Mutating a minibinder against a Leptospiraceae phage tail protein

The target was a phage tail protein from Leptospiraceae, possibly a single domain of it. Its binding site lay across several beta strands and their adjoining loops.

Target sequence: MPDKIFDLDQLTVNFIVDGAPIDGSAGLVIDGDFLKIAKETAEETKTRKGTKGESYTVLSVEDNIRNVEISYLPGSSMIPVLQAIRQNKKSFGLAITNNSSPKYKFFAPSCTIADEPETVVNGKDGFKDYMFKIRCSDSDQIWSE

Starting minibinder, 73 residues: SEELLKKLYEYFAEIEEYDPDYDADLFQYESPDGYMYAIFIGNRNFVVVAKTEDEILEKAVAVARDFLEKLRQ

Computed backbone of the complex, before any changes:
């Protein structure tokens, strides 16, 4: 079996703004956790218990809201782009691809930047990395291999 | 239509046969206002929109066909 290798050059992040893709792969923080994708609803089922021990379970499979955290080096050209999107309250599409191991594809047609990222300045290190929180509706993802 | 979707996946198979690093997938979204598809091929993605299912499938087929033609040039 061939060795499975993660290749950062095969990780791509695109923001689709007004129908045009913007390559958001440059200037990503590469030290530590720089990209997090998590489902907003922690439970895919909800179970309620009645007073006599009966139970009722609801499946939440159509709630595909995911929260994405993505971090950029303070000099990245993506920071003014994303701040303008946030300030103008624009929605955008989000597409994330890893074409190395493990293969992963993510798409959400309607995303918004949830919060203003913190600006933090340290006298020794200068500006800290900017982390953007993105709320993505109708998201979907595929793992392969 | 089912014929257009089948044709799209036939193009995906040809692209993947050309180079396994170009594995392809389709994300399909619909709303009362229309359709949006995202086509992933390798590390590239393409977004198409249309008002009807046949229109969006034709656009998706065109994306895949054009990708394959570019690979073969």
């Amino acid at each position: 079996m061939p060795d499975k290798i993660f290749d950062l050059d095969q990780l791509t992040v695109n923001f689709i703004v007004d129908g045009a893709p913007i390559d958001g792969s440059a200037g990503l923080v590469i030290d530590g956790d720089f990209l997090k994708i998590a489902k907003e609803t922690a439970e895919e089922t909800k179970t309620r218990k009645g007073t006599k021990g009966e139970s009722y379970t609801v499946l939440s499979v159509e709630d595909n809201i995911r929260n994405v955290e993505i971090s950029y080096l303070p000099g990245s050209s993506m920071i003014p782009v994303l701040q303008a999107i946030r300030q103008n309250k624009k929605s955008f599409g989000l597409a994330i691809t890893n074409n190395s191991s493990p293969k992963y594809k993510f798409f959400a047609p309607s995303c918004t930047i949830a919060d203003e990222p913190e600006t933090v300045v340290n006298g020794k290190d200068g500006f800290k990395d900017y982390m953007f929180k993105i709320r993505c509706s109708d998201s979907d993802q595929i793992w392969s291999e | 239509s089912e014929e257009l979707l089948k044709k799209l996946y036939e193009y995906f198979a040809e692209i993947e046969e050309y180079d396994p690093d170009y594995d392809a997938d389709l994300f399909q979204y619909e709303s009362p206002d229309g359709y949006m598809y995202a086509i992933f091929i390798g590390n590239r993605n393409f977004v198409v929109v249309a008002k009807t299912e046949d229109e969006i499938l034709e656009k998706a087929v065109a994306v895949a066909r054009d990708f394959l033609e570019k690979l073969r040039q």

All structures and effects on binding were computed, so they are plausible guesses rather than measurements.

In the starting model, binder strand residues Phe27, Tyr29, Met36, Ala38, Phe40 and Val47 gathered around target Phe107. Binder Asp23 and Asp25 formed salt bridges with target Lys105, and Asp23 also paired with target Lys103. Binder Asp21, Asn43 and Asn45 added hydrogen bonds. Each candidate was made by mutating the template, meaning the best binder so far.

The first candidate, Tyr29Met/Phe40Tyr, appeared in the model to impair binding severely. Binder Tyr29 had hydrogen bonded to the backbone of target Phe107, Asp138 and Asp140, while Phe40 had rested against target Ala95, Thr97, Lys105 and Phe107. No reliable complex emerged. Removing one hydroxyl or crowding another into a packed surface could each have been responsible.

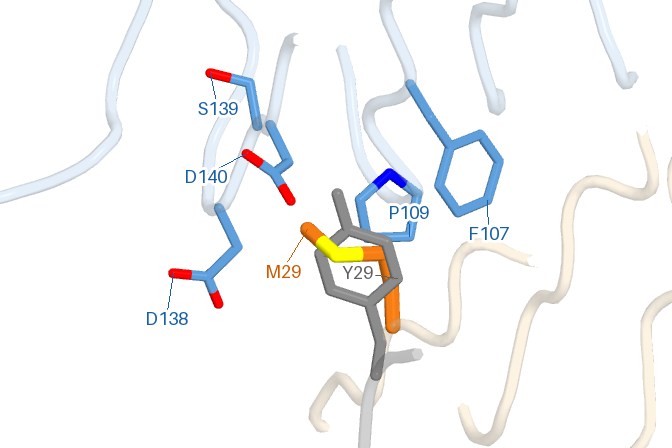
Binder Tyr29Met, with the old side chain gray, the new one orange, and target residues including Phe107, Pro109 and Asp138 blue. Each close-up shows one of several predicted models, with close polar atoms joined by dashes; only those that persist from model to model count as bonds in the text.

Next came Pro20Gln/Asn43Leu. Relative to the template, predicted affinity was neither clearly raised nor lowered. Binder position 20 only grazed target Lys103 with either residue. Leu43 traded a backbone hydrogen bond to target Thr12 for packing against target Gln10, Thr12 and Asn99, perhaps offsetting polar contacts lost by binder Asp23 and Tyr29. The template was kept.

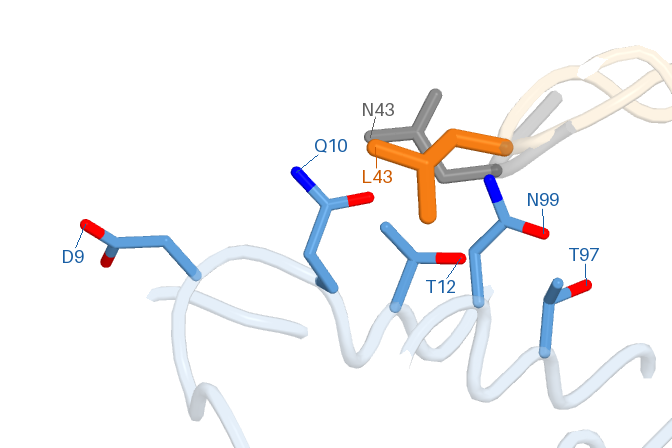
Binder Asn43Leu with target Gln10, Thr12 and Asn99.

Introducing Asp23Glu/Phe40Lys gave a steep decline in predicted binding, and the binder could not be placed with confidence. Replacing the binder's aromatic ring with lysine would put a positive charge beside target Lys105, a plausible source of repulsion. The longer acid at binder position 23 may also have disturbed its salt bridges.

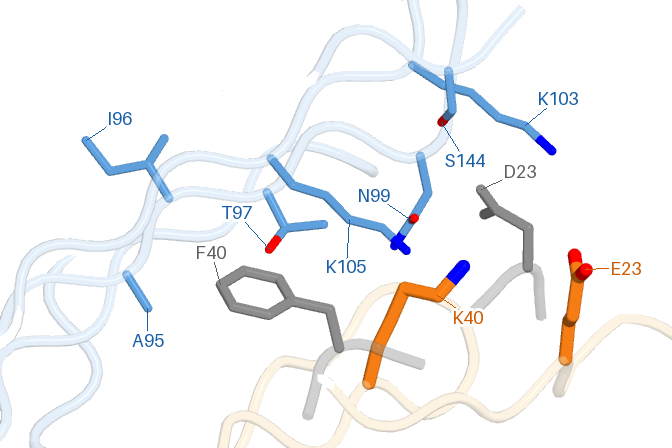
Binder Asp23Glu/Phe40Lys with target Ala95, Thr97, Lys103 and Lys105.

When Asp25Ala/Val47Thr was modeled, it appeared to leave binding about the same. Binder Ala25 still touched target Lys105 but gave up the salt bridge and the contact with target Ile142. The more polar Thr47 only brushed target Ile16 and Phe107, where valine had packed. Neither original side chain seemed essential, but the mutations were not adopted.

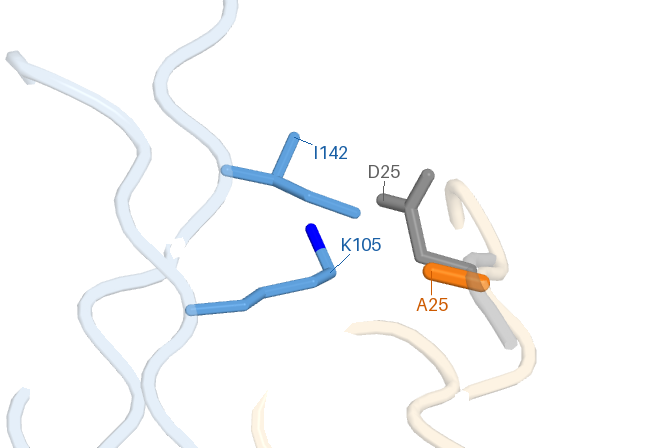
Binder Asp25Ala with target Lys105 and Ile142.

With Phe27Ile/Phe40Leu, predicted affinity was greatly lowered relative to the template. Binder Phe27 had spanned target Lys105, Phe107 and Asp140 through Ile142, sharing the lysine and phenylalanine with binder Phe40. Both replacements were hydrophobic but smaller, and no dependable bound arrangement was found. Hydrophobicity alone was apparently insufficient at one or both positions.

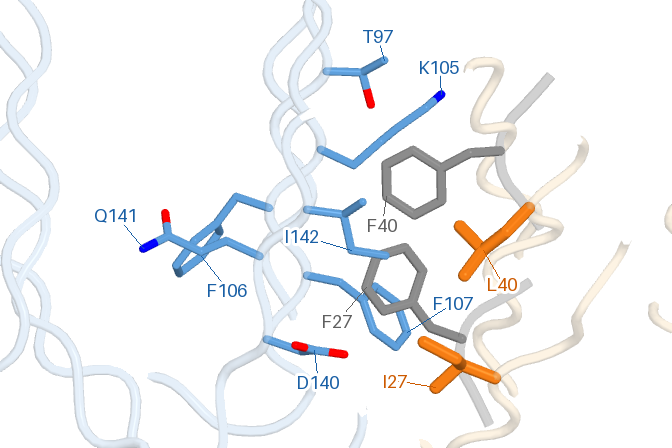
Binder Phe27Ile/Phe40Leu with target Thr97, Lys105, Phe107 and Ile142.

Making Phe27Tyr/Met36Ala brought a large drop in expected binding and left the docking uncertain. Alanine removed most of the binder side chain that had covered target Phe107 and Pro109, while tyrosine added a hydroxyl to an already well surrounded ring. The possible costs of lost packing and added crowding could not be separated.

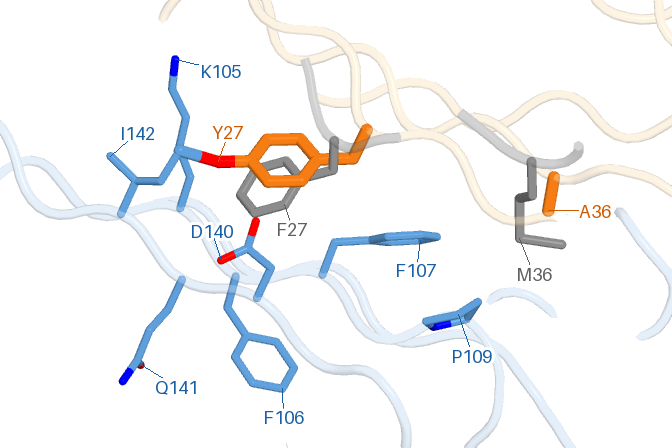
Binder Phe27Tyr/Met36Ala with target Phe107, Pro109 and Ile142.

The model was then given Phe40Gln/Asn43His, which appeared to weaken binding greatly. Glutamine put a flexible, polar amide where the binder's ring had lain against target Ala95 and Phe107, and histidine altered the binder loop bonded to target Thr12. Without a trustworthy complex, suspicion fell on position 40 mainly because it kept recurring in poor candidates.

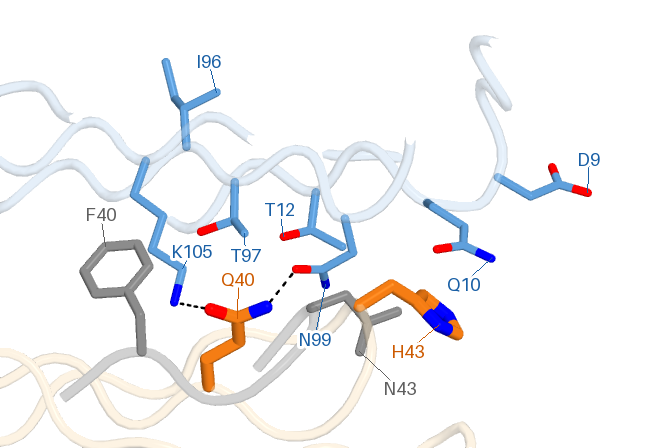
Binder Phe40Gln/Asn43His with target Gln10, Thr12, Thr97 and Lys105.

Met36Phe was examined alone. Its computed affinity was lower than the template's, and its placement on the target was unresolved. Binder Met36 had fitted against target Phe107 and Pro109, and a flexible, unbranched chain may follow those rings more easily than a rigid phenyl group can.

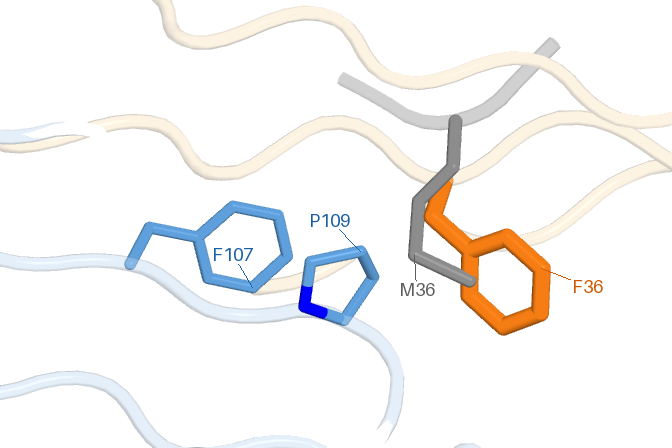
Binder Met36Phe with target Phe107 and Pro109.

Introducing Asp21Glu/Asn45Asp produced no real shift in predicted binding, so the template stood. Binder Asp45, similar in shape to asparagine, kept the hydrogen bond to target Asn14 and the packing against target Ala95. Glu21 lost the backbone bond to target Asn99, and binder Tyr29 lost its bonds to target Asp138 and Asp140, suggesting that these were dispensable here.

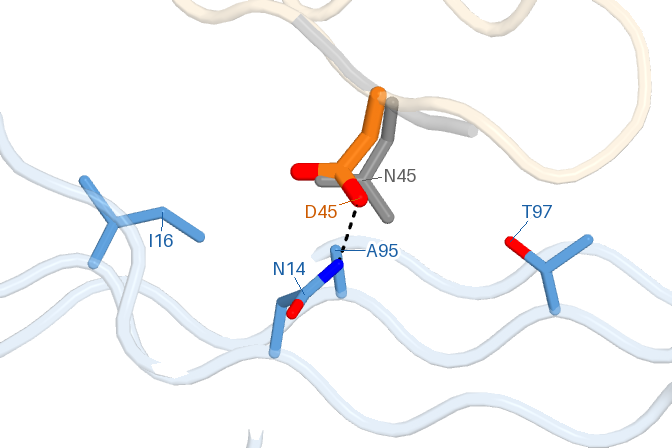
Binder Asn45Asp with target Asn14, Ala95 and Thr97.

Modeled next was Asp23Glu/Phe40Gln, and it appeared to impair binding badly, leaving no credible complex. Glutamate preserved the charge facing target Lys103 and Lys105, whereas glutamine took away a broad nonpolar face. Loss of binder Phe40 was again the simplest explanation, although neither mutation had been tested alone.

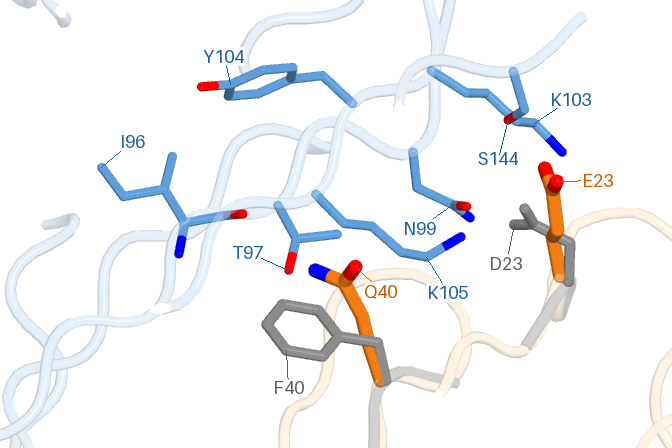
Binder Asp23Glu/Phe40Gln with target Thr97, Lys103 and Lys105.

For Tyr37Phe, predicted affinity stayed about level with the template. Binder position 37 made no lasting target contact before or after. Side chains alternate sides along a strand, and both of its neighbors faced target Phe107, so the deleted hydroxyl probably pointed away from the site. The mutation was not carried forward.

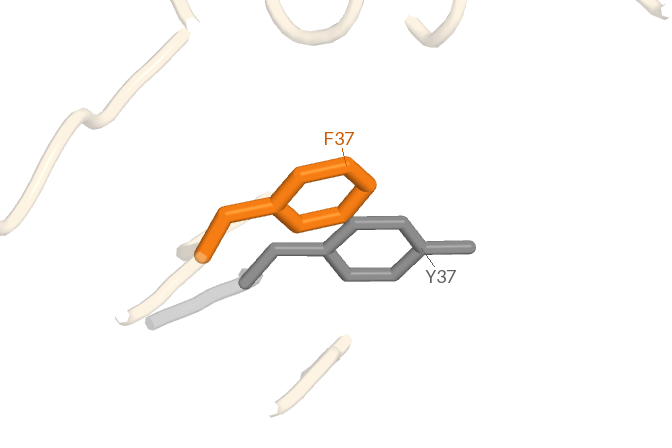
Binder Tyr37Phe, with no target residue near enough to draw.

Putting in Ala38Glu/Asn43Pro led to a decline in modeled binding, with no well determined bound position. The binder's small Ala38 had sat against target Phe107, where glutamate would probably bury both bulk and charge. Proline, which restricts the backbone and lacks an amide hydrogen, could also have upset the binder loop's bond to target Thr12.

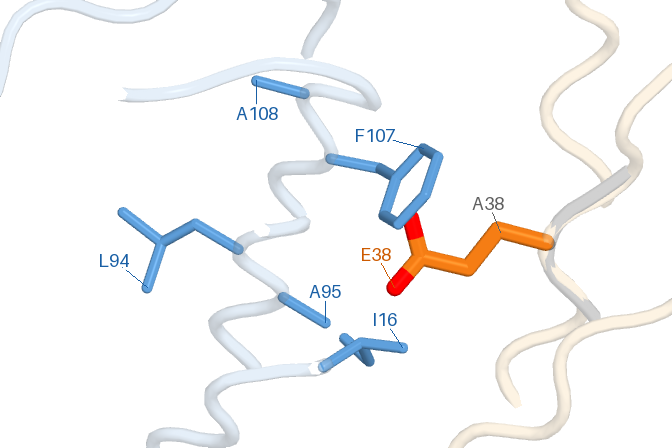
Binder Ala38Glu with target Ile16, Ala95 and Phe107.

The candidate Asp21Glu/Phe27Met appeared to leave modeled binding essentially unaffected and was set aside. Binder Met27 reached the same target residues as phenylalanine had, namely Lys105, Phe107 and Asp140 through Ile142, so this patch did not seem to require an aromatic ring. Glu21 retained the backbone bond to target Asn99 this time, while binder Asp23 lost its salt bridge to target Lys103.

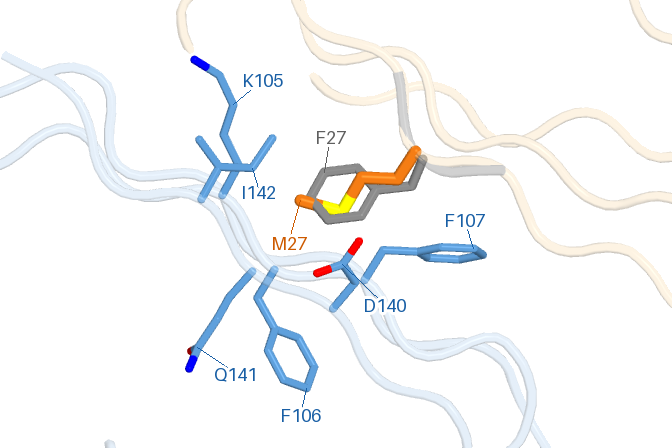
Binder Phe27Met with target Lys105, Phe107 and Ile142.

Next came Phe27Ile/Gly34Leu. Relative to the template, predicted affinity was greatly raised. Binder Ile27 kept contact with target Phe107 and Asp140 through Ile142 but exchanged target Lys105 for Phe106. Binder Phe40 also reached target Phe106, and binder Asn43 gained packing against target Gln10 and a hydrogen bond to the backbone of target Asp9. Meanwhile binder Tyr29 let go of target Phe107, and binder Asp23 lost its salt bridge to target Lys103.

These scattered changes suggested that the binder had settled slightly differently, perhaps helped by a compact, beta-branched residue well suited to a strand. Leu34 had no persistent target contact but could have affected the binder's fold, so neither mutation earned sole credit. Because Ile27 had also appeared in the poor Phe27Ile/Phe40Leu candidate, Leu40 now looked the likelier culprit there. Phe27Ile/Gly34Leu became the template.

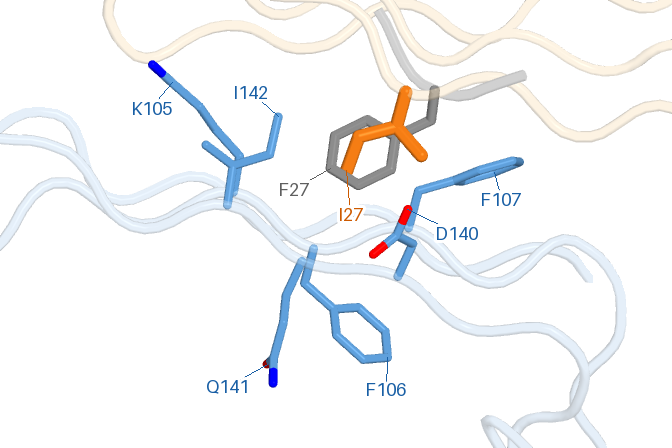
Binder Phe27Ile with target Phe106, Phe107, Asp140, Gln141 and Ile142.

Adding Asn43Lys gave an improvement in predicted binding. Like asparagine, binder Lys43 bonded to the backbone of target Asp9, lay against target Gln10 and held a backbone hydrogen bond to target Thr12. The contacts therefore did not explain the gain, though attraction between the new positive charge and target Asp9 was possible. The mutation joined the template.

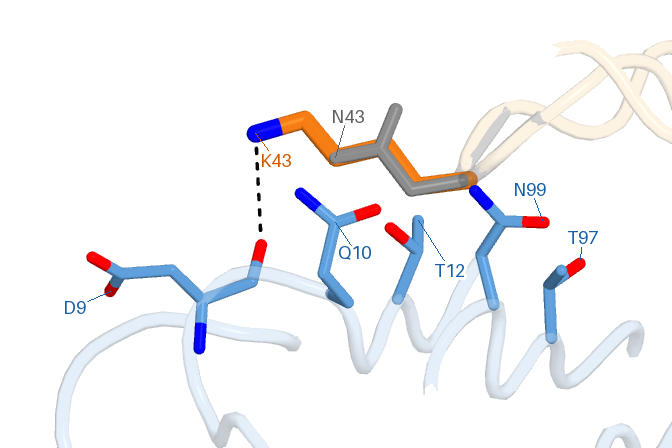
Binder Asn43Lys with target Asp9, Gln10 and Thr12.

Gln28Leu was modeled on this new template and appeared to impair binding. Neither side chain engaged the target consistently, leaving no direct explanation. Position 28 lay between binder Ile27 and Tyr29, so an indirect effect on that interface strand was conceivable. Glutamine was retained.

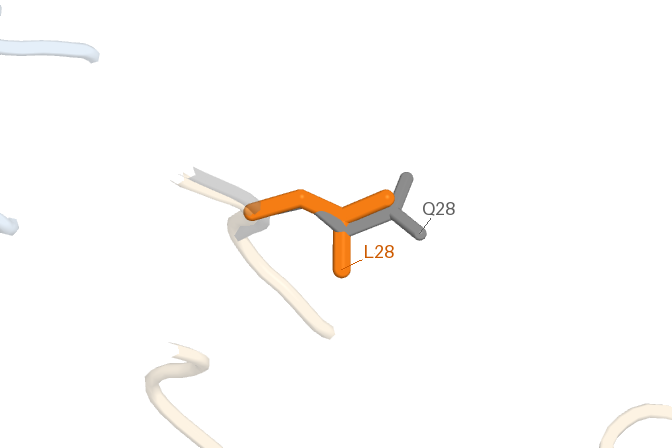
Binder Gln28Leu, with no target residue within drawing range.

With Ile27Tyr, computed affinity fell far below the template's, and no convincing complex remained. Binder Ile27 had nestled against target Phe106, Phe107 and Asp140 through Ile142. Phenylalanine and methionine had both fitted in earlier designs, so tyrosine's added length and polar hydroxyl seemed a likelier problem than its ring. That reading also suited the earlier Phe27Tyr/Met36Ala result.

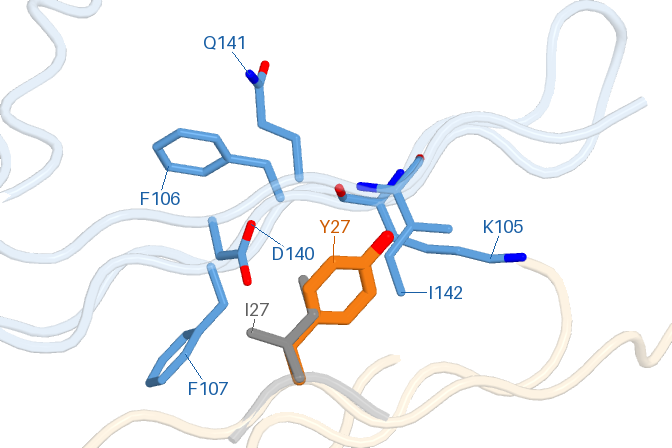
Binder Ile27Tyr with target Phe106, Phe107 and Ile142.

Introducing Asp23Gly/Asn45Pro caused a sharp decline in expected binding. Binder Gly23 lost the packing against target Lys103 and the salt bridge to target Lys105. Pro45 still touched target Asn14 and Ala95, but the hydrogen bonds that the template's Asn45 made to target Asn14 and Thr97 vanished, including the backbone bond. Packing shifted around binder Ile27, Met36 and Phe40 as well. Either polar loss could have mattered, as could distortion of the strand by proline.

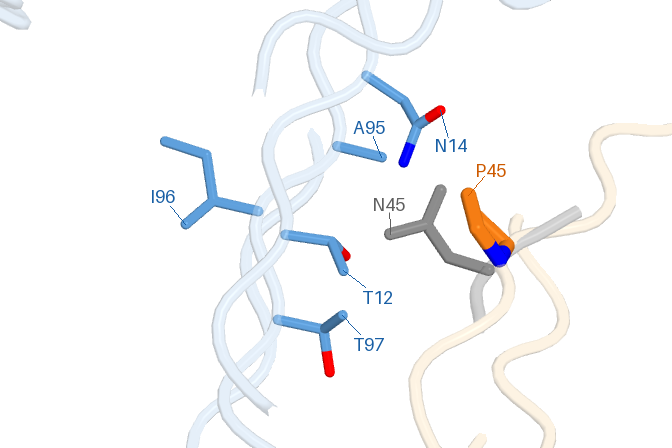
Binder Asn45Pro with target Asn14, Ala95 and Thr97.

When Arg44Glu/Val49Gln was modeled, it appeared to enhance binding. Binder position 44 only skimmed target Thr97 with either charge, and Gln49 made a faint contact with target Gly19 where valine had made no steady one. Such small changes did not account for the gain, which might have reflected altered electrostatics or effects within the binder. Both mutations were carried forward.

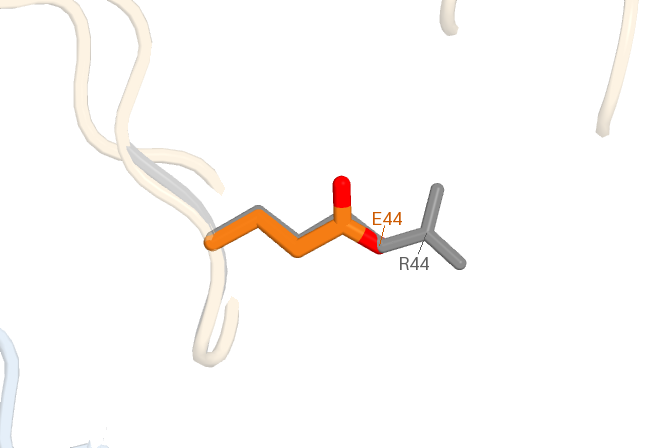
Binder Arg44Glu, with no target residue close enough to show.

The best design overall carried Phe27Ile/Gly34Leu/Asn43Lys/Arg44Glu/Val49Gln. It was predicted to bind far better than the starting minibinder, and its interface was modeled with confidence.

Final sequence: SEELLKKLYEYFAEIEEYDPDYDADLIQYESPDLYMYAIFIGKENFVVQAKTEDEILEKAVAVARDFLEKLRQ

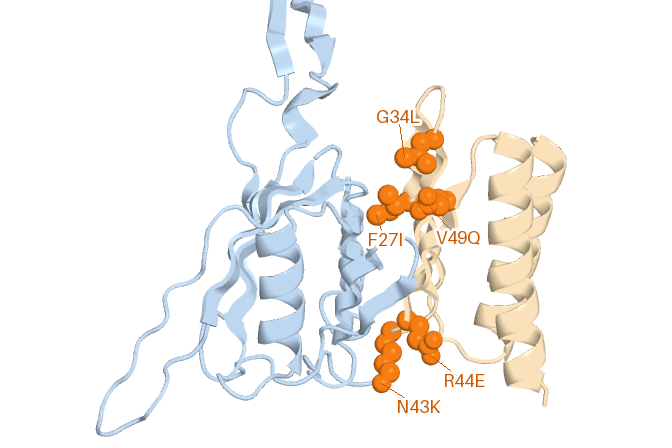
The whole final complex, with the target pale blue, the binder pale orange, and side chains that differ from the start as orange spheres.

The predictions favored a binder whose strands laid closely fitted nonpolar side chains around target Phe106, Phe107 and Pro109. Binder position 27 accepted isoleucine, phenylalanine or methionine, with isoleucine present in the best designs alongside Leu34. Flexible Met36, small Ala38 and aromatic Tyr29 and Phe40 filled out this surface. Every candidate that replaced Phe40 fared far worse, although each carried a second mutation.

Around that core, the predictions favored keeping binder Asp23 opposite target Lys105, a hydrogen bonding asparagine or aspartate at binder position 45 opposite target Asn14, and lysine at binder position 43 near target Asp9. Binder Glu44 and Gln49 helped as a pair, while binder positions 21, 25 and 47 tolerated the changes tried. The clearest things to avoid in the binder were tyrosine at 27, leucine at 28 and phenylalanine at 36. On the less direct evidence of paired mutations, the predictions also disfavored losing Phe40, a charge at 38, glycine at 23, and proline at 43 or 45.